How does a binder grip a surface where exposed backbone, greasy side chains and charges lie side by side? Any polar group it covers gives up water and needs a new partner, while nonpolar patches call for a close fit. This site, formed by strands and loops of a bacterial DUF3224 domain-containing protein, poses both problems to a nanobody. Every structure and binding outcome described here is a computational prediction, not a measurement.

The target sequence: MSKTISGSFEVKLQPLESSAQDPLMGRMSIDKSFTGPLEGSSKGEMLTARTAVDSTAGYVAIEKFSGILEGKKGGFVLQHFGIMSGGNNRLILEVLPDSGTDELMGISGKMEIKRDRGHHYDFHYDLI

The starting nanobody: EVQLVESGGGLVQAGGSLRLSCVASGITISNNIMAWYRQPPGNERDWVATIWVDMTFYADSVKGRFTVSRDNAKNTLYLQMNSLEPEDTATYYCWDNDNNIWGQGTLVTVSS

Folding the sequences together gives this model.
């Protein structure tokens, strides 16, 4: 039974020193706080790249959520693949299969992010 | 020569405002990951804010009071600091994460 929920989150991206030692590549820590039907926090890391074109950037990230999803306690891992180019953003943000814990074991899903007066999510998930 | 130079620090009463500038020379900072850090007297350097592309992120202690921005035409990073508190007293540094270059810092003292 698939479900769709929406809520908001706050995110902190703190730059870290990258081992690549390349001015076009970066690394940041991720700290998120989720509010709404998905309530809790996540921690992770992001790797970034930019090009000679100022409007182009790419990133990948992995973060681990811990908290409550519609009354069920547990955690799961989210993976990001993002490309910003020419003012357009393409983001794939999915639950890593088999990463669910406790009451969230067996979770699968995908998330969409919107930035309109803060950060908001639409989370489409299934729980066996 | 590549450098970042902060300015705009000084003495201000609690509740006041200051705008810090970080001027880059020898490099272009447009779209770089840039950050502000601060070092309170006798303490470690703490993260304050990040700007990446057009996105901004803040430490909890400054959210809602501080705003980071960038003027690419002037090759300058800014930190607007409002509703200053004595706990904001620190030397403020800008950092270009992409090039791993720090500024020399500018002192902000907030009196009660």
């Amino acid at each position: 039974m698939s479900k769709t929920i929406s809520g908001s989150f706050e995110v902190k991206l703190q730059p870290l020193e990258s081992s690549a030692q390349d001015p076009l590549m970066g690394r940041m820590s991720i700290d998120k706080s989720f509010t709404g039907p998905l309530e809790g926090s996540s921690k992770g890391e992001m790797l970034t790249a930019r090009t000679a074109v100022d409007s182009t950037a790419g990133y990948v990230a992995i973060e681990k959520f811990s908290g409550i999803l519609e009354g069920k306690k547990g955690g799961f891992v989210l993976q990001h693949f993002g490309i910003m180019s020419g003012g357009n953003n393409r983001l794939i943000l999915e639950v890593l299969p088999d990463s669910g814990t406790d009451e969230l074991m067996g979770i699968s899903g995908k998330m969409e992010i919107k930035r309109d007066r803060g950060h908001h999510y639409d989370f489409h998930y299934d729980l066996i | 020569e590549v450098q970042l130079v902060e300015s705009g620090g000084g003495l201000v009463q609690a509740g006041g405002s200051l705008r810090l500038s970080c001027v880059a020379s020898g490099i272009t900072i447009s779209n770089n990951i840039m950050a502000w850090y601060r070092q309170p007297p006798g303490n470690e350097r703490d993260w304050v804010a990040t700007i990446w592309v057009d996105m901004t992120f803040y430490a909890d202690s400054v959210k809602g009071r501080f705003t980071v921005s960038r003027d690419n035409a002037k090759n300058t990073l800014y930190l607007q600091m409002n509703s200053l508190e004595p706990e904001d007293t620190a030397t403020y540094y800008c950092w270009d994460n992409d090039n791993n270059i720090w500024g020399q810092g500018t002192l902000v003292t907030v009196s009660s």

Residues are numbered sequentially along each chain, without an antibody numbering scheme. Mutations are always in the binder, and each mutant is compared with the baseline, the best design so far.

We begin in CDR2 with T50→L. The threonine hydrogen-bonds to the backbone of target L13 and lies against target P15. The predicted effect on affinity is severely detrimental, and no reliable complex emerges. Leucine is larger and has no hydroxyl, so it may both crowd the strand and leave a backbone group unpaired.

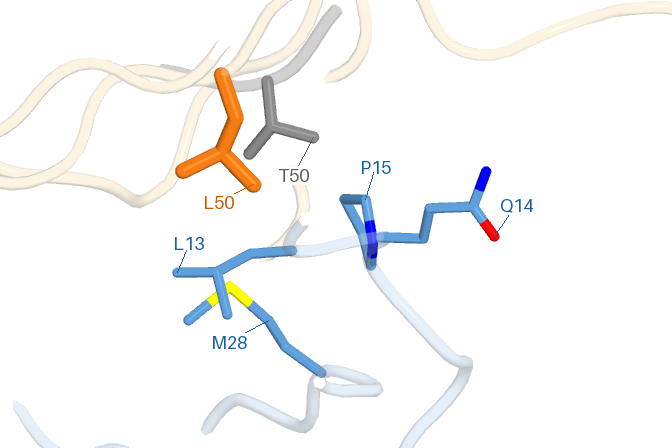
T50→L beside target L13, Q14 and P15, with the old side chain gray, the new one orange and target residues blue. Only one of the repeated predictions is pictured each time, with dashes for its possible hydrogen bonds; some don't hold up in repeat predictions, and the text doesn't count them.

T50→I/D98→F changes the same threonine along with a CDR3 aspartate that forms a salt bridge to target R50. When the pair is introduced, the predicted complex is much weaker, with no dependable binding geometry. Isoleucine keeps threonine's branching but not its hydroxyl, and phenylalanine removes a charge. Either could be responsible.

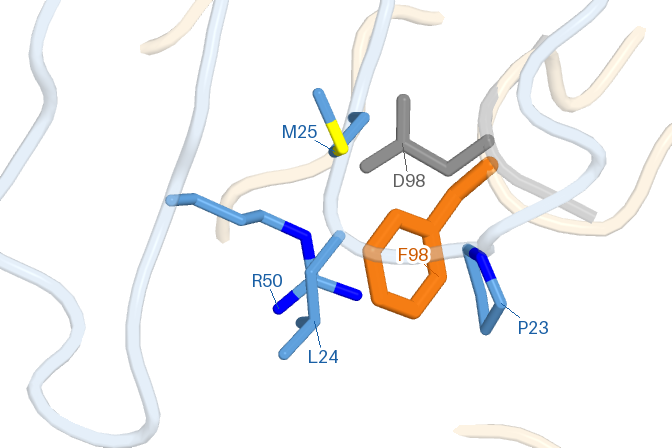
D98→F, overlaid on the baseline pose, near target P23, L24, M25 and R50.

T50→N offers an amide in place of the threonine beside target L13. Once it is in the sequence, expected affinity is far lower, and the binder cannot be placed with confidence. Polarity alone seems insufficient, perhaps because the longer side chain holds its polar atoms in the wrong place.

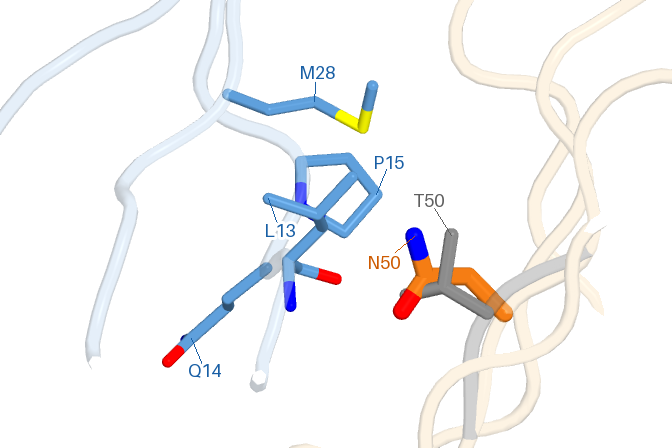
T50→N, overlaid on the baseline pose, near target L13, Q14 and P15.

In CDR1, A35 rests its methyl group on target P15. Edited by A35→W, the binder is predicted to bind far less strongly, and its position becomes uncertain. Binder I33, T50, W95 and N97 already surround that proline, probably leaving no room for an indole.

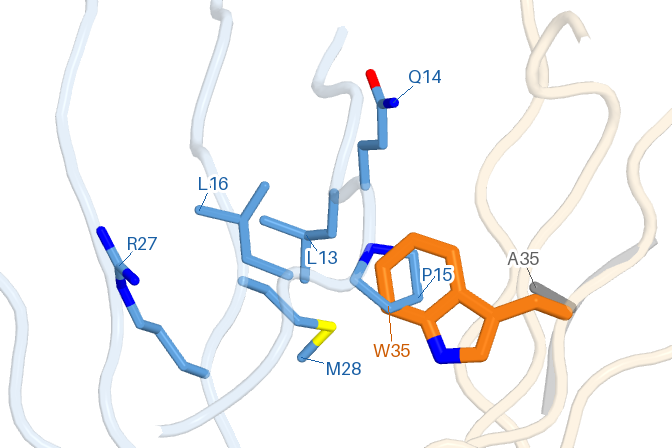
A35→W, overlaid on the baseline pose, near target P15, L16, R27 and M28.

Y58→E replaces a CDR2 tyrosine that only grazes target K12. The computed effect on affinity is detrimental. The glutamate also just brushes the lysine and forms no salt bridge, while binder I33 gains contact with target G26. These contacts do not explain the loss.

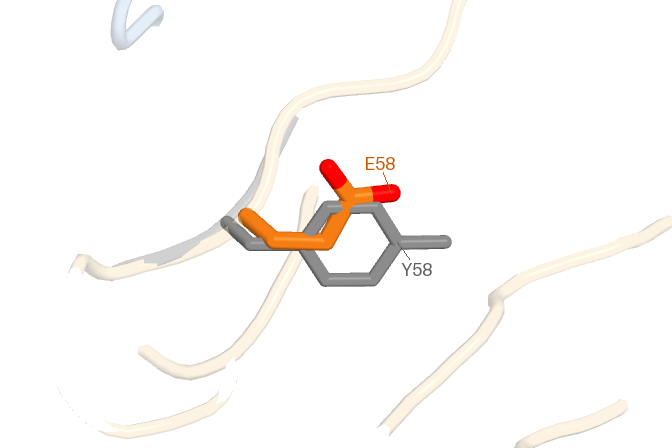
Y58→E, with no target residue close enough to be drawn.

D98→S alters only the salt-bridging partner of target R50. With it introduced, the modelled complex is about as tight as before. Serine settles against target P23, binder I33 reaches target G26, and binder Y37 loses its hydrogen bond to the backbone of target P15. The salt bridge appears dispensable, as exposed ion pairs often are because water competes for both partners.

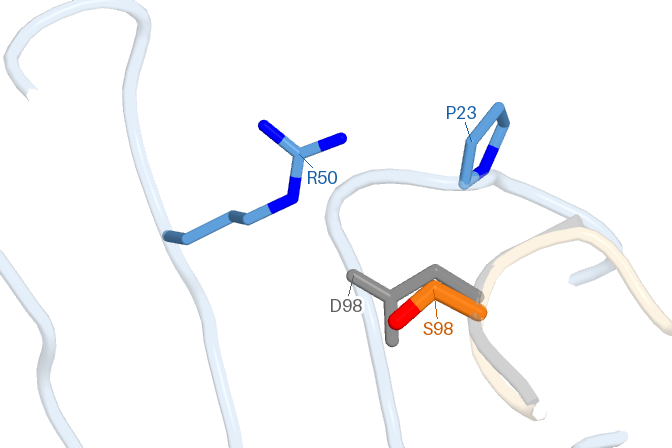
D98→S near target P23 and R50.

W52→F shrinks a CDR2 ring that spreads across target L13, M28, M46, T48, Y59 and M84. With this mutation, predicted affinity is much lower. Phenylalanine keeps target M28, T48 and M84 and picks up R50 and A57, but lets go of L13, M46 and Y59. Binder Y37 and D60 lose contacts too. This broad, largely nonpolar patch seems to need the full area of an indole.

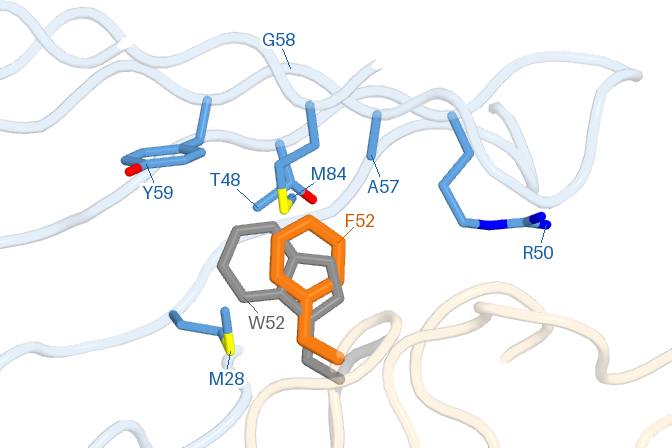
W52→F among target M28, T48, R50, A57, Y59 and M84.

N31→W/D98→Y puts aromatics in place of the salt-bridging aspartate and a CDR1 asparagine that touches target D54 and bonds to its backbone. So edited, the binder should, by prediction, bind about as strongly. Tryptophan leans on target D54 and tyrosine on target P23, while binder Y37 and N97 lose contacts with target P15. Both positions accept bulk, though any new packing may merely offset what is lost.

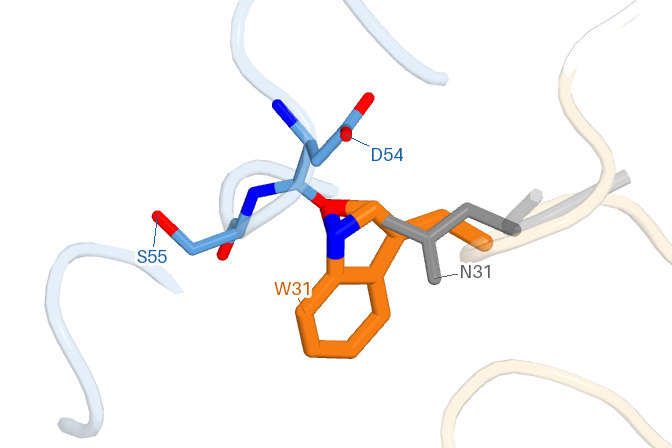
N31→W beside target D54 and S55.

F57→L/Y58→F alters the phenylalanine covering target V11 and L13, and its neighbour at the fringe of target K12. The expected effect on affinity is strongly detrimental, and no convincing complex forms. Leucine may cover the strand less well than a flat ring, but the lost tyrosine hydroxyl could also matter.

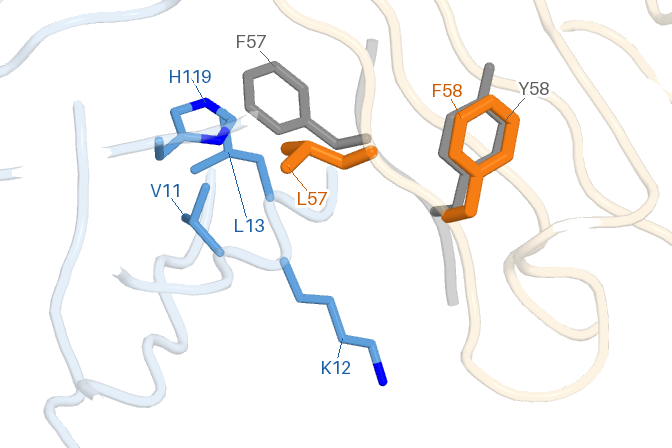
F57→L/Y58→F near target V11, K12, L13 and H119.

I33→A trims a CDR1 side chain nestled against target P15, M28 and T48. When it is introduced, the predicted complex is far weaker. Alanine hardly reaches target M28 and misses the other two, probably leaving a gap in the hydrophobic centre of the interface.

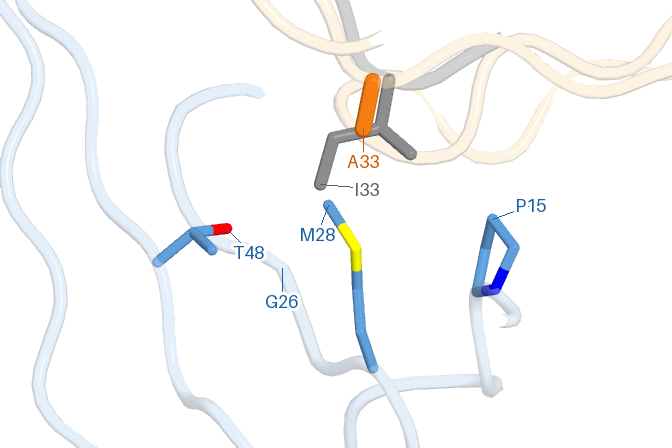
I33→A near target P15, G26, M28 and T48.

W52→F/M55→F pairs the smaller ring at position 52 with a replacement for the methionine lying on target M84 and R115. Once both are present, computed affinity is much lower, and the binding geometry is unresolved. W52→F was already costly alone, so we learn little about position 55.

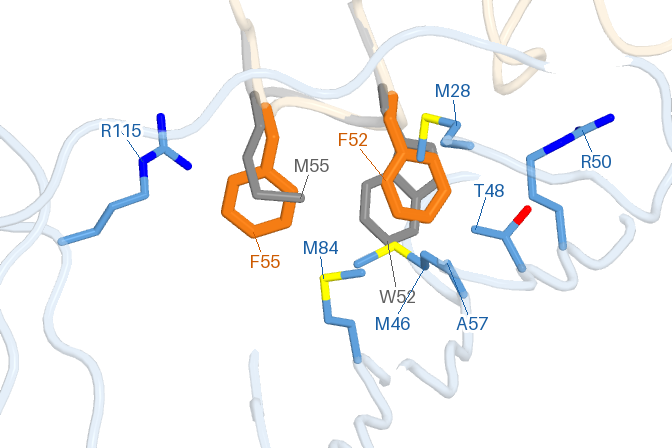
W52→F/M55→F near target M28, M46, T48, M84 and R115.

N32→S shortens a CDR1 residue that hydrogen-bonds to target R50. With this edit, the binder is predicted to bind more strongly. Serine keeps the bond, and binder N31 trades its bond to the backbone of target D54 for bonds to target R50 and the backbone of T51. The smaller residue may let the loop settle around the arginine. This mutant becomes the baseline.

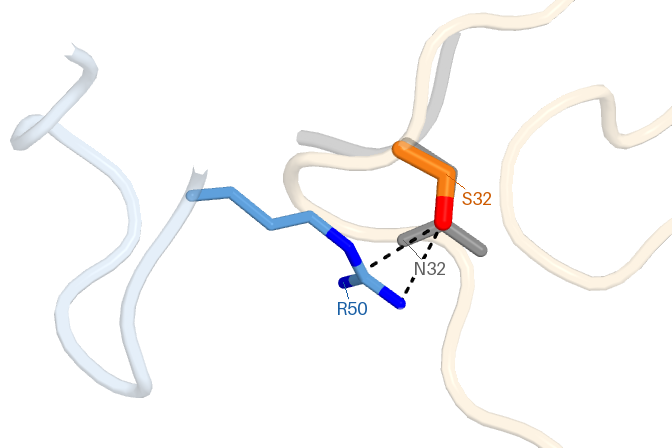
N32→S beside target R50.

N31→L/N100→F replaces two asparagines. Binder N31 now touches target R50 and D54 and hydrogen-bonds to R50 and the backbone of T51 and V53, while N100 in CDR3 bonds to target E17. The predicted effect on affinity is beneficial. Leucine rests on target L24 and R50, and phenylalanine on target E17. Binder W52 and V53 also meet the arginine, although the D98 salt bridge and some packing on target M46 and T48 disappear. Long charged side chains have nonpolar stems, and covering them may pay better than exposed hydrogen bonds do. Neither mutation can be credited alone, and both join the baseline.

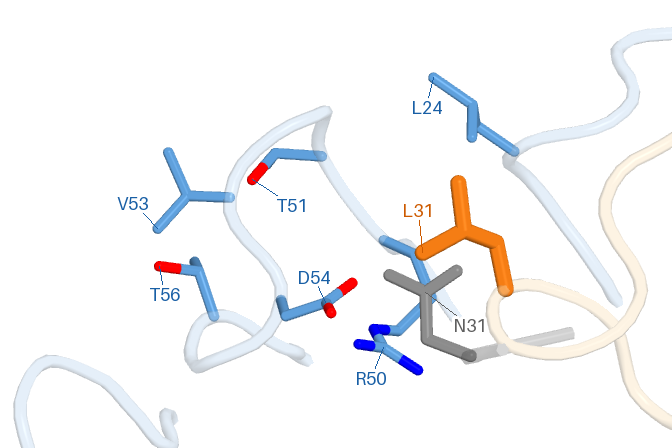
N31→L near target L24, R50, T51 and D54.

T50→A pares down the threonine that bonds to the backbone of target L13. When it is introduced, the modelled complex is much weaker, with no trustworthy arrangement of the chains. Alanine cannot be too big, so the missing hydroxyl is the likely cause.

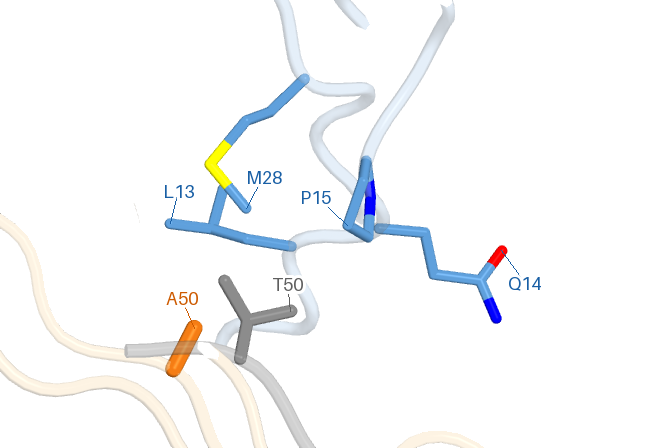
T50→A near target L13, Q14 and P15.

T50→R puts a long, charged side chain at the same backbone contact. With it in the sequence, expected affinity is far lower, and again the binder finds no settled position. Arginine has hydrogen-bond donors to spare, but probably cannot fit them where the short threonine sits.

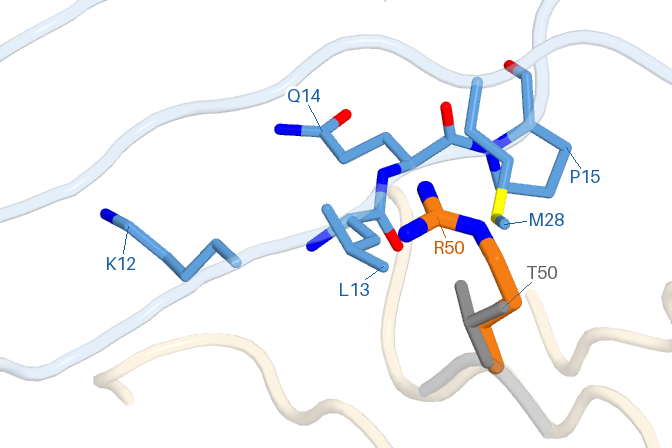
T50→R, overlaid on the baseline pose, near target K12, L13, Q14 and P15.

D98→N neutralizes an aspartate that now simply lies against target P23. Edited this way, the binder is expected to bind more strongly. Asparagine keeps that contact and adds hydrogen bonds to the backbone of target P23 and M25, while binder W52 regains target M46. An amide can donate to backbone carbonyls, which a carboxylate cannot, and this plausibly explains the gain. The baseline takes up N98.

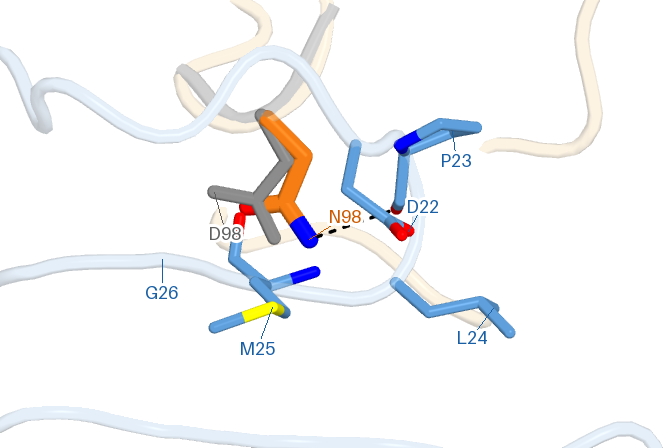
D98→N beside target P23, L24 and M25.

S32→R/I33→K changes a serine that now only skims target P23, and the isoleucine set against target P15, G26, R27 and M28. The computed effect on affinity is heavily detrimental, leaving no credible complex. Burying lysine in a greasy spot near target R27 is a likely cost, though the new arginine may contribute.

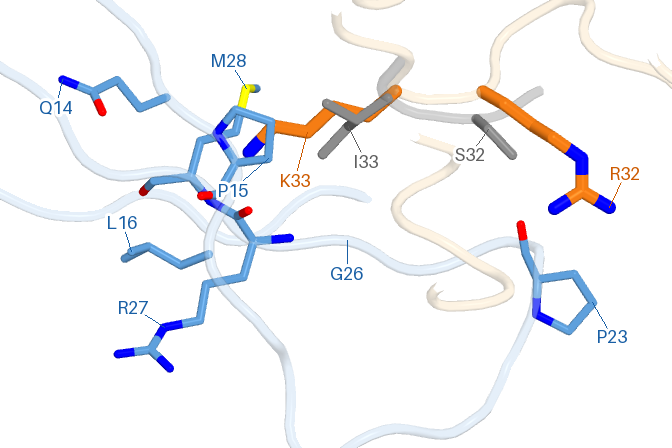
S32→R/I33→K, overlaid on the baseline pose, near target P15, P23, G26, R27 and M28.

F100→Y adds a hydroxyl to a ring that now lies across target E17, S18 and Q21. With it introduced, the predicted complex is essentially no different. Tyrosine retains only the contact with target E17 and makes no hydrogen bond, suggesting that either ring serves. The baseline keeps phenylalanine.

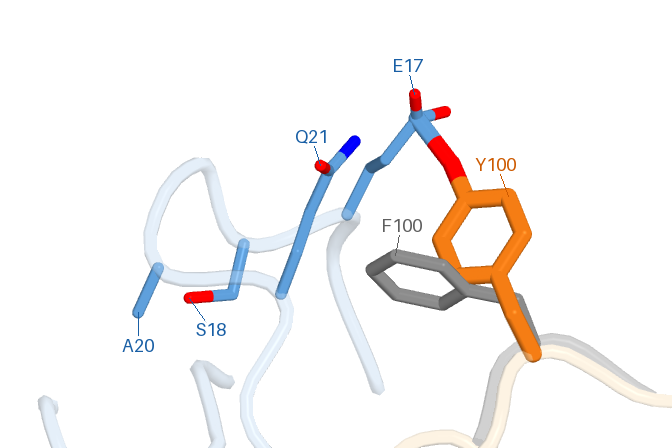
F100→Y near target E17, S18, A20 and Q21.

S30→P/T50→A changes a CDR1 serine whose backbone bonds to target R50, and the threonine bonded to target L13. Once both are in the sequence, predicted affinity is much lower. Proline preserves the backbone bond. Alanine touches target P15 but makes no bond to L13, and binder A35 and W95 lose P15 as W47 gains it. T50→A alone was similarly damaging, so the proline need not be to blame.

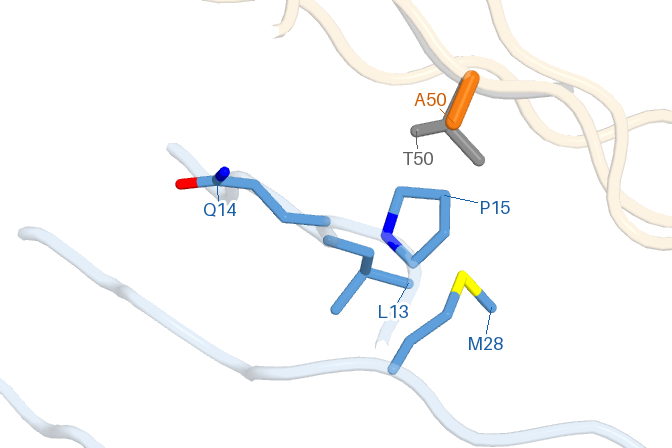
T50→A near target L13, Q14, P15 and M28.

The best design carries N31→L/N32→S/D98→N/N100→F. It is predicted to bind far better than the starting nanobody, and its interface is modelled with confidence.

Its sequence: EVQLVESGGGLVQAGGSLRLSCVASGITISLSIMAWYRQPPGNERDWVATIWVDMTFYADSVKGRFTVSRDNAKNTLYLQMNSLEPEDTATYYCWDNNNFIWGQGTLVTVSS

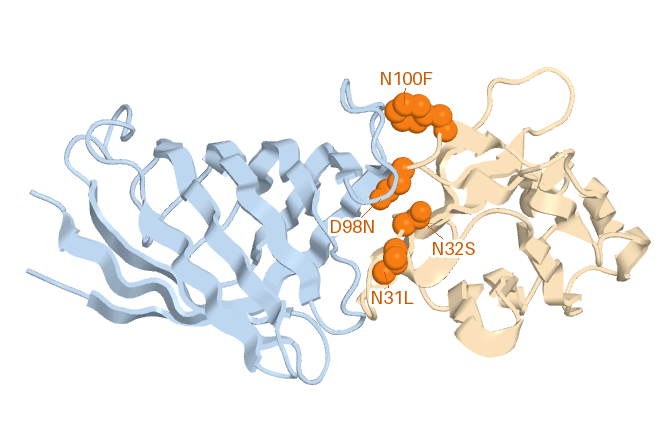
The final complex, with the target pale blue, the binder pale orange and side chains that differ from the start as orange spheres.

The predictions favor a closely fitted centre. Binder position 50 wants threonine, apparently for a compact hydroxyl that reaches the backbone of target L13, and every mutant replacing it fares badly. Around target P15 and M28, they favor a small residue at binder position 35 and a substantial aliphatic one at 33. Position 52 prefers tryptophan over the target's methionine-rich patch. Binder F57 and Y58 are best left alone, though the evidence there is less clear. Binder W47, M55 and W95 add packing, and D60 and K63 pair with target K12 and E10, but none is tested alone.

The predicted gains come at the rim: a small serine at binder position 32, a neutral amide at 98 facing the backbone of target P23 and M25, and, taken together, leucine at 31 on target L24 and R50 with an aromatic ring at 100 on target E17. The predictions argue against crowding target P15, shrinking the central hydrophobic side chains or putting charge among them, and give no reason to protect the salt bridge to target R50.